Researcher: The target is a putative pre-16S rRNA nuclease, and the binder is an 89-residue minibinder.

Target sequence: MNQPAAPAPPGRTTEDQQDFRDITEGRLIGIDAGTKTLGLALSDVRRTIASPLETIRRTKFTADATRLLSLVAEHNVTGLVLGLPRNLDGTEGPRAQATRALARNLNKLSPLPILLWDERLTTAEAQRMLIDADQTRKRRAEVIDKLAATIILQSALDRLNKPA

Starting binder sequence: MSLYEKLKKETAKKVLKMVDEKKSIEEFIEKQRKLIEEIKKYYEEGKLTKKEARDLLKFYYAVAASFMNSEAAEKLKEVAREVLEELER

Here is the predicted structure of the unmutated complex.
């Protein structure tokens, strides 16, 4: 007789880095969610330094999430940092709404806590500088997505490692 | 403008220039290693604070690693981690 495994508890999404720190420790994946790609970065266990990991080319949520969760398992990841692309005035547009929808959908599939991280100024500047350097290179666009994810994750790691 | 601010603004430009030079992966890693050691030297000379040196080193690594394969990025990360640990002392 095969009993189904107990369903995993739903994940949580927070914007409060202290709540996130209190829930989880260990490796994190940072995510830069674009319309066509998910840029991924990975932290070390002590949350000191972020590294580029992978760019997922988006097709549909189920396929995208399956790849993401396989990387979570492979690297023993204990939480996600998802960049929240607010407008410069602090309001949220369609990109931010789509990001929040992604977080809600991931919470239905996984117990991983998610930290939403405001990326308004530093990530956009770095991306613009790199995009301006190469108008003809699709591979460099994928690198730019990984760089954005790495900067998002590193910014969060730096804050998570400061005393409350 | 502080030395830290100047170096941060120059980071992406330096890395992109090195990528465009079409050097071997080993030459690219060696150039990034030298930049990491330069940051350490500025800190040892008192020209950067500990926080500035650590922050700049992480930023340099993030930019450089984005143009490497994962094996090369891991090797450079070990160099960066060693310097970060030395800066804690």
């Amino acid at each position: 007789m095969n009993q189904p495994a107990a369903p995993a508890p739903p994940g949580r999404t927070t914007e409060d880095q202290q709540d996130f720190r209190d829930i989880t420790e260990g490796r994190l994946i940072g995510i830069d969610a674009g319309t066509k790609t998910l840029g991924l970065a990975l932290s070390d266990v002590r949350r000191t330094i972020a590294s580029p990991l992978e760019t997922i080319r988006r097709t549909k949520f189920t396929a995208d999430a399956t790849r993401l969760l396989s990387l979570v398992a492979e690297h023993n990841v204990t939480g996600l940092v998802l960049g929240l692309p607010r407008n410069l005035d602090g309001t949220e547009g369609p990109r931010a709404q789509a990001t929040r929808a992604l977080a809600r959908n991931l919470n239905k599939l996984s117990p991983l806590p998610i930290l939403l991280w405001d990326e308004r100024l530093t990530t956009a500047e770095a991306q613009r500088m790199l995009i301006d350097a190469d108008q003809t290179r699709k591979r460099r666009a994928e690198v730019i997505d990984k760089l954005a994810a790495t900067i998002i994750l590193q910014s969060a790691l730096d804050r998570l490692n400061k005393p409350a | 403008m502080s030395l830290y601010e100047k170096l941060k603004k120059e980071t992406a430009k330096k890395v992109l220039k090195m990528v465009d030079e079409k050097k071997s992966i080993e030459e690219f890693i060696e150039k990034q290693r030298k930049l990491i050691e330069e940051i350490k030297k500025y800190y040892e000379e008192g020209k950067l604070t500990k926080k500035e040196a650590r922050d700049l080193l992480k930023f340099y690594y993030a930019v450089a690693a984005s143009f490497m394969n994962s094996e090369a990025a891991e090797k450079l990360k070990e160099v960066a981690r060693e310097v970060l640990e030395e800066l804690e002392r």

What is the site like?

Modeller: The structures and binding effects here are all inferred by computation, not observed. The site spans a target stretch containing I49, S51 and P52 and a helical surface bearing M129, L130, V143 and L147, with acidic groups at D44 and D158. The binder meets it with helices 1, 3 and 4. Each variant is compared with the baseline, the best design so far.

Researcher: Is K58L with Y61L favourable or unfavourable for binding?

Modeller: Strongly unfavourable, by prediction. Binder K58 lies against target Q154 and forms a salt bridge with target D158, while Y61 covers target I49 and S51 and hydrogen-bonds to the latter. The variant has no reliable bound arrangement. Leucine offers neither a charge nor a hydroxyl, so either swap could be responsible.

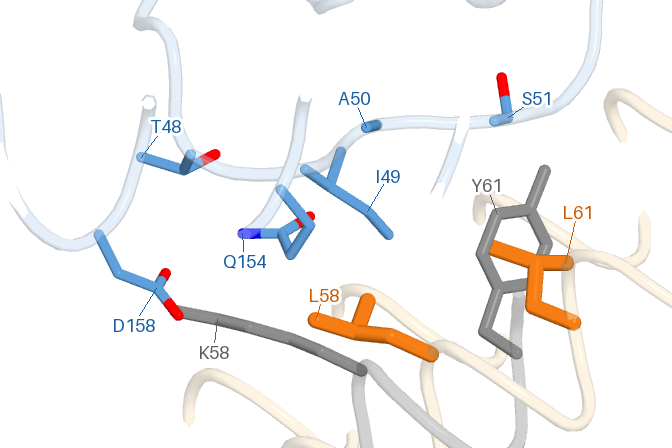
K58L and Y61L, old side chains in gray and new in orange, with target I49, S51, Q154 and D158 in blue. The close-ups each come from a single predicted structure, whose polar contacts are dashed; the text counts only contacts that most of the models share.

Researcher: With S66W and F67W, does the binder hold on any differently?

Modeller: Yes, it is predicted to lose hold badly. Binder S66 only grazes target P52, V143, K146 and L147, and F67 rests on target V143. Two tryptophans may overcrowd this spot, though the variant's placement is too uncertain to show it.

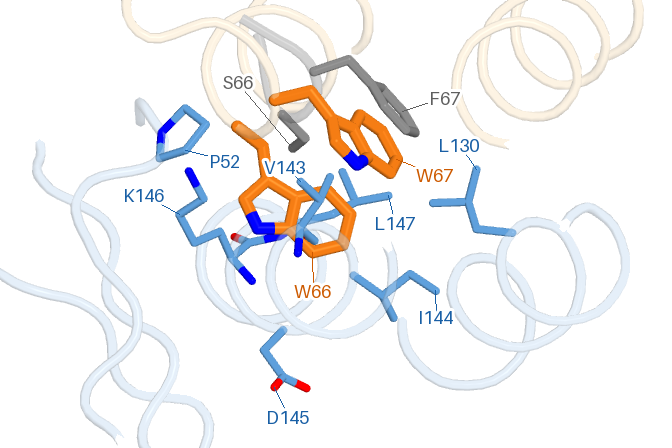
S66W and F67W overlaid on the baseline pose, with target P52, V143, K146 and L147.

Researcher: Is T11I with A73V a gain, a loss or neutral?

Modeller: A predicted gain, and both swaps enter the baseline. Binder position 11 makes no consistent target contact before or after. Neither does A73, but V73 brushes target S51 and P52. A little extra nonpolar surface may help, although such light contact hardly explains the gain.

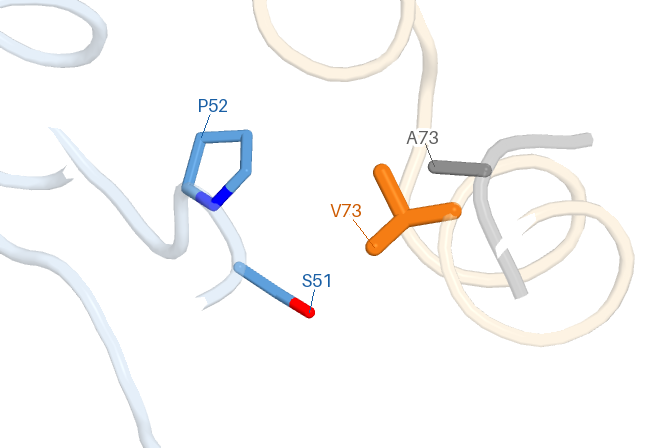
A73V with target S51 and P52.

Researcher: Does binding rise after R81G and L84R?

Modeller: No, predicted binding falls sharply. Binder R81 pairs with target D44, and L84 sits against target I49; the variant cannot be placed with confidence. Glycine removes the charged side chain and may loosen helix 4, while arginine puts a charge where a hydrophobic contact is probably preferable.

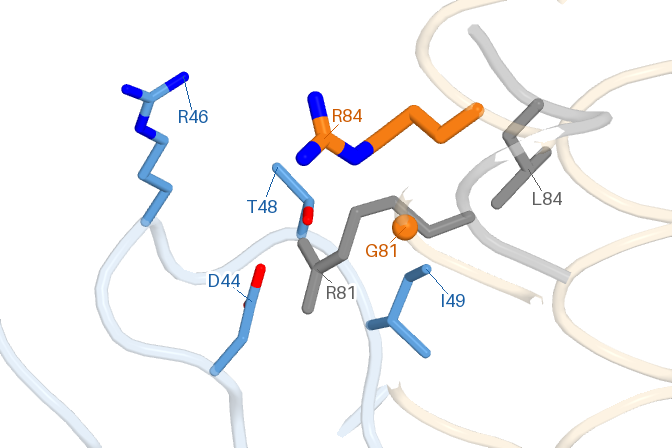
R81G and L84R with target D44, R46, T48 and I49.

Researcher: Are F59Y and S66D favourable or unfavourable?

Modeller: Very unfavourable in the prediction, with no dependable pose. Binder F59 leans on target M129, and S66 lies close to target P52, V143 and L147. Burying a new hydroxyl or carboxylate among these nonpolar groups would mean shedding water, a plausible cost.

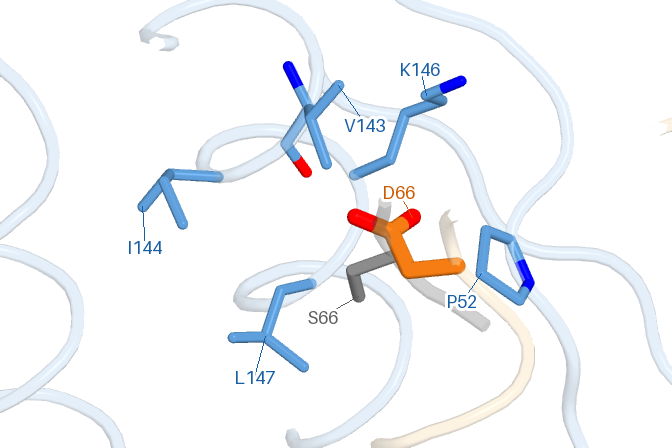
S66D with target P52, V143, K146 and L147.

Researcher: Do K13N and V63I change the binder's hold?

Modeller: Yes, its modelled hold is much weaker. Binder N13 keeps the lysine's contact with target A133 and adds hydrogen bonds to that residue's backbone and to target Q135. I63 presses on target L147, which valine only skims. Elsewhere, however, binder Y61 loses its packing against target S51, and R81 its salt bridge to target D44. Local gains may come at the expense of the wider fit.

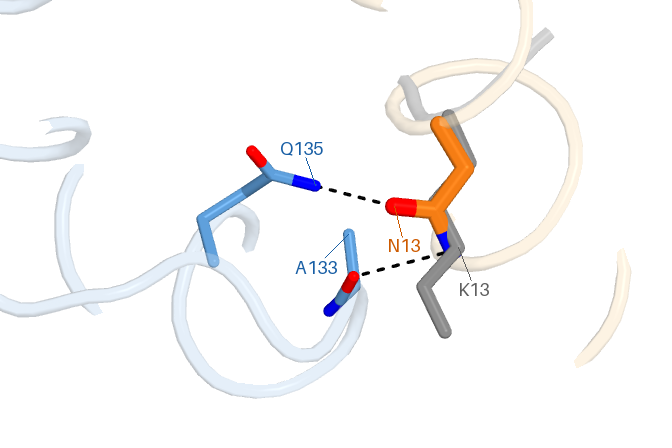
K13N with target A133 and Q135, the baseline binder overlaid on the variant's pose.

Researcher: How would you label K13F with L84F: gain, loss or neutral?

Modeller: A large predicted loss. The phenylalanines keep the old partners, target A133 and I49 respectively, but the binder shifts. Its D20 trades target R139 for R137, and its F59 and V63 gain contacts with target I151 and L147. Meanwhile, binder L16 and Y61 lose packing against target Q135 and S51. The bulkier rings may force a poorer seating.

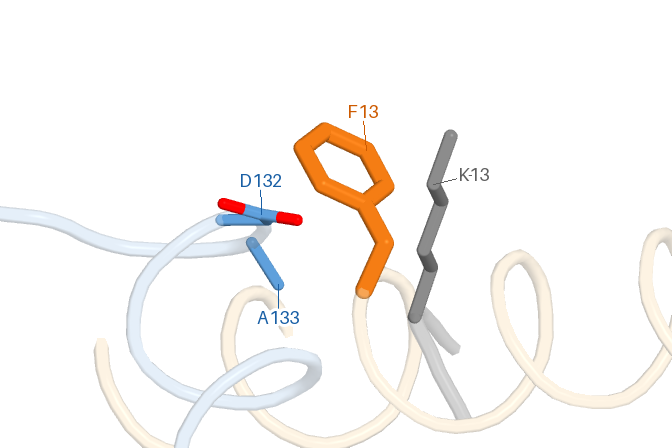
K13F with target D132 and A133.

Researcher: Does binding go up with V63P and A65Y?

Modeller: No, it is computed to drop steeply, leaving no credible pose. Binder V63 lightly touches target L147, and A65 sits against target P52. Proline could disrupt helix 3, and tyrosine may not fit in the space a methyl group occupies.

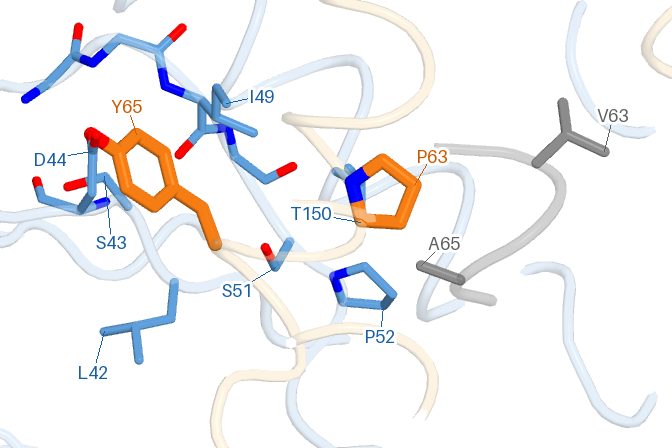
V63P and A65Y overlaid on the baseline pose, with target I49, S51, P52 and T150.

Researcher: Is K58E with F67E favourable or unfavourable?

Modeller: Predicted to be highly unfavourable. One glutamate replaces the lysine that pairs with target D158, inviting repulsion; the other removes the ring covering target V143. Either could explain why no convincing complex emerges.

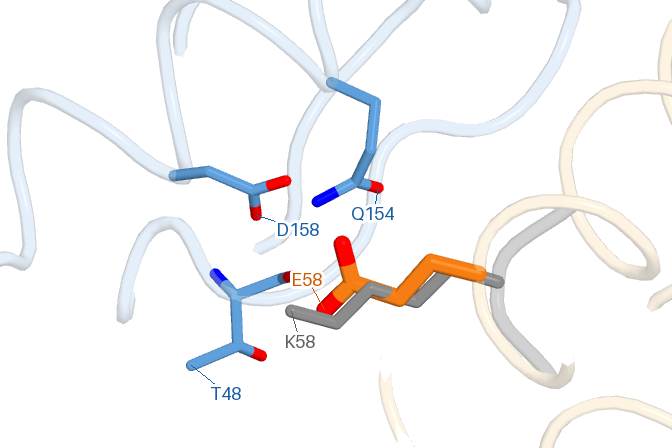
K58E overlaid on the baseline pose, with target T48, Q154 and D158.

Researcher: If we swap in A12P and K77L, does the hold change?

Modeller: Yes, it is predicted to hold on better, and both swaps are carried forward. Binder A12 just reaches target A133, whereas P12 settles against target M129. L77 keeps the lysine's contact with target I49 without putting a positive charge near target R27. Added packing, relieved repulsion or both may be at work, despite proline's usual cost in a helix and binder L16 losing contact with target L130.

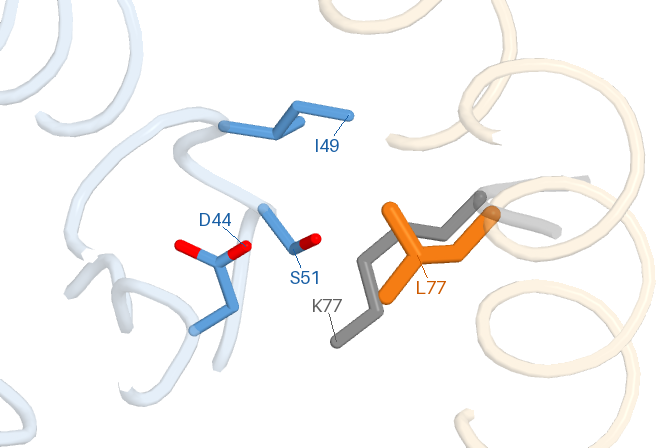
K77L with target D44, I49 and S51.

Researcher: Gain, loss or neutral for L16D with S66A?

Modeller: Neutral by prediction, so the baseline stands. Binder D16 still touches target A133 and adds a hydrogen bond to target Q135. A66 keeps the hydrogen bond to target K146, which uses the binder's backbone and needs no hydroxyl, and nestles against target L147. This pair seems tolerated, unless opposing effects cancel.

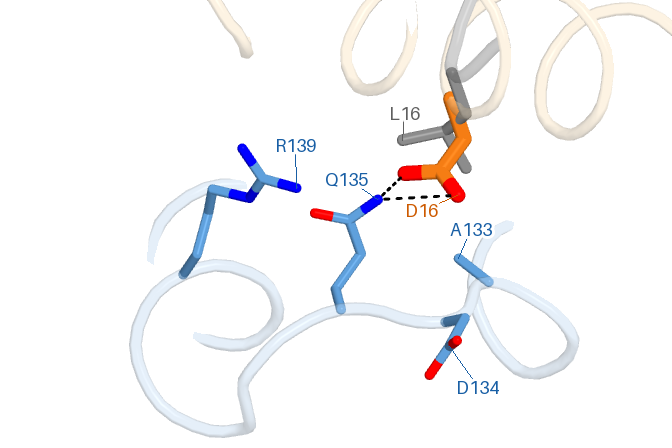
L16D with target A133, D134, Q135 and R139.

Researcher: Does binding rise after L16H and A65F?

Modeller: No, predicted binding falls a long way, and the pose becomes uncertain. In the baseline, binder L16 contacts target A133 and A65 contacts target P52. This is another large loss with a ring at position 65, which suggests crowding, though the histidine may contribute.

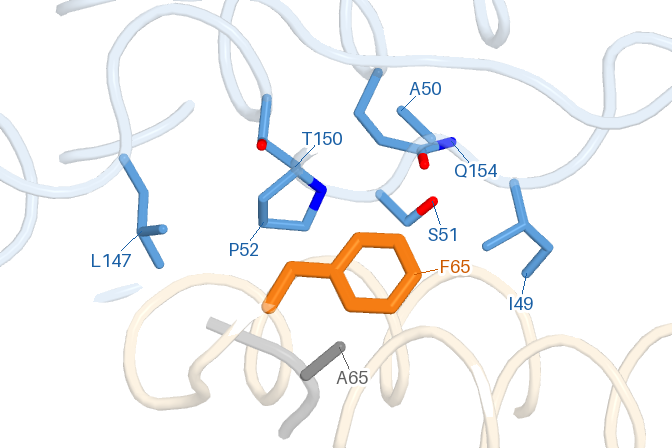
A65F with target S51, P52, L147 and T150.

Researcher: Would Y61E with L84K be favourable or unfavourable?

Modeller: It is expected to be strongly unfavourable. Binder Y61 and L84 both cover target I49, and Y61 hydrogen-bonds to target S51. The variant finds no trustworthy pose, plausibly because charged side chains make poor partners for that isoleucine at these positions.

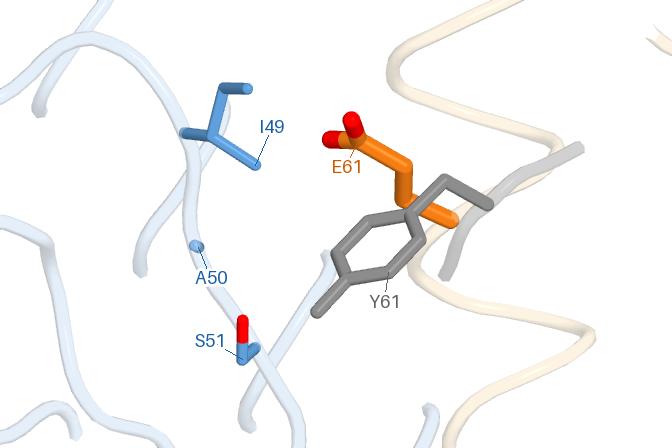
Y61E overlaid on the baseline pose, with target I49, A50 and S51.

Researcher: Does the binder hold on differently with V73E and R81L?

Modeller: Not really; the predicted hold is about the same, and neither swap is kept. Binder E73 turns a faint contact with target S51 into a hydrogen bond. L81 gives up the salt bridge to target D44 but retains target I49 and adds T48, while binder K8 reaches target M129. That salt bridge appears replaceable.

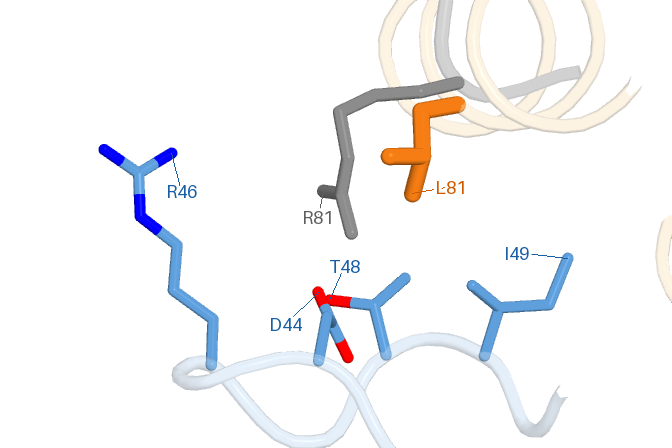
R81L with target D44, T48 and I49.

Researcher: Is L16N with S66Y a gain, a loss or neutral?

Modeller: A large computed loss. Binder L16 rests on target A133, and the backbone of S66 hydrogen-bonds to target K146; the variant has no reliable placement. With the backbone already so near the target, tyrosine may lack room at position 66. That would fit the loss with tryptophan and the tolerance of alanine, though the asparagine could share the blame.

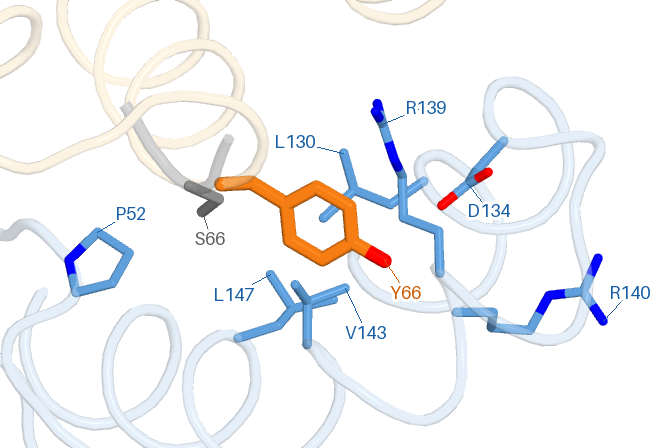
S66Y with target P52, L130, V143 and L147.

Researcher: Does binding increase with A65G and A80L?

Modeller: Yes, predicted binding rises, and this variant becomes the baseline. Binder A80 has no lasting target contact, but L80 reaches target I49. Where binder A65 sits against target P52, G65 retains only a light touch, while binder S66 now packs against target P52 and L147 and hydrogen-bonds to the latter's backbone. Binder F67 loses a contact with target R139. Leucine may extend the hydrophobic cluster and glycine may let helix 3 settle closer, but their effects cannot be separated.

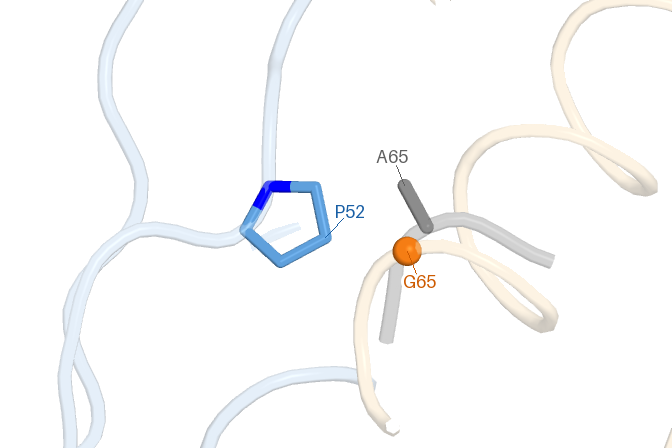
A65G with target P52.

Researcher: Are K58T and F67Y favourable or unfavourable?

Modeller: Neither; the pair looks neutral in the prediction and is not carried forward. Binder T58 still touches target Q154 but loses the salt bridge to target D158, which binder R54 takes up. Binder Y67 keeps target V143, adds target L130 and hydrogen-bonds to target D134. These additions may offset the missing lysine and the loss of packing between binder S66 and target P52.

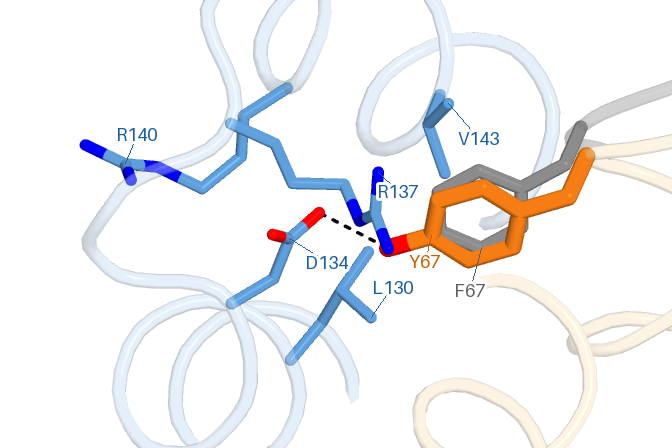
F67Y with target L130, D134 and V143.

Researcher: If we swap in L16K and L77I, does the binder hold on any differently?

Modeller: Yes, its predicted hold weakens, so the baseline stays. Binder L16 lies against target L130 and A133 in this baseline, whereas K16 keeps A133 and trades L130 for target D134. Binder I77 meets target I49, as the leucine does. Elsewhere, binder F67 picks up target L130, and binder S66 loses its packing against target P52. The fit may be less snug, but these contacts do not clearly explain the drop.

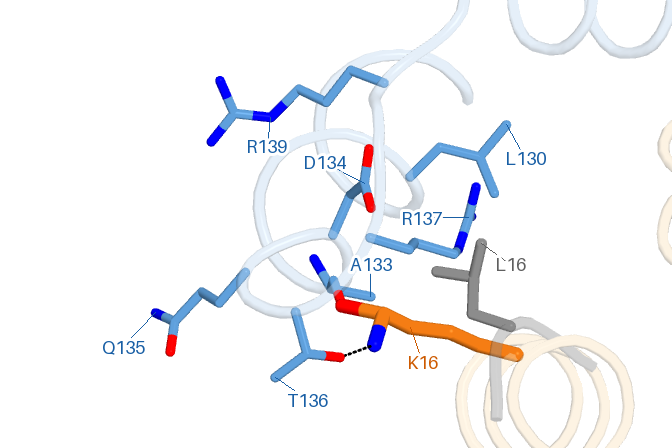
L16K with target L130, A133 and D134.

Researcher: Which design comes out best overall?

Modeller: The one carrying T11I, A12P, A65G, A73V, K77L and A80L. It is predicted to bind far better than the starting design, and its interface is modelled with confidence.

Final binder sequence: MSLYEKLKKEIPKKVLKMVDEKKSIEEFIEKQRKLIEEIKKYYEEGKLTKKEARDLLKFYYAVAGSFMNSEAVEKLLEVLREVLEELER

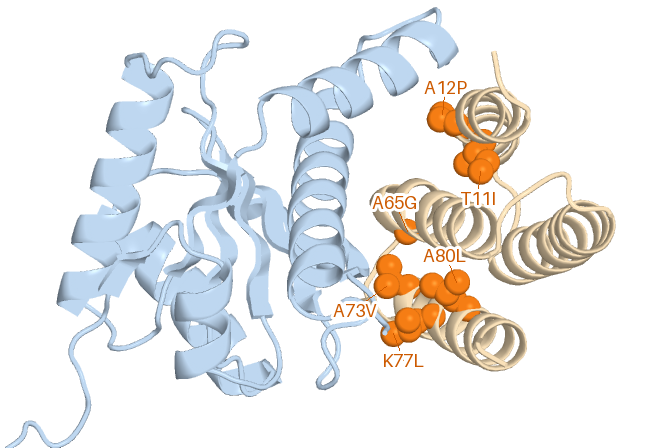
The whole final complex, target in pale blue and binder in pale orange, with side chains that differ from the start as orange spheres.

Researcher: What does this target want from a binder?

Modeller: The swaps come in pairs, so preferences at single positions are inferences. The predictions favour a hydrophobic cluster around target I49, built from binder leucines at 77, 80 and 84 together with Y61, which also hydrogen-bonds to target S51. They favour nonpolar cover on the helical surface too: binder P12 and F59 on target M129, binder L16 on target L130 and A133, and binder A62, V63 and F67 on target T150, L147 and V143 respectively. Near target P52, binder positions 65 and 66 fare best when small, with glycine or alanine at 65 and serine or alanine at 66.

Binder K8, D20 and K58 add salt bridges to target E125, R139 and D158, though binder R54 seems able to stand in for K58. The predictions argue against large rings at binder positions 65 and 66, charges at 61, 66 and 84, glutamates at 58 and 67 together, and probably proline at 63. They favour extra contacts only when the rest of the interface stays well seated.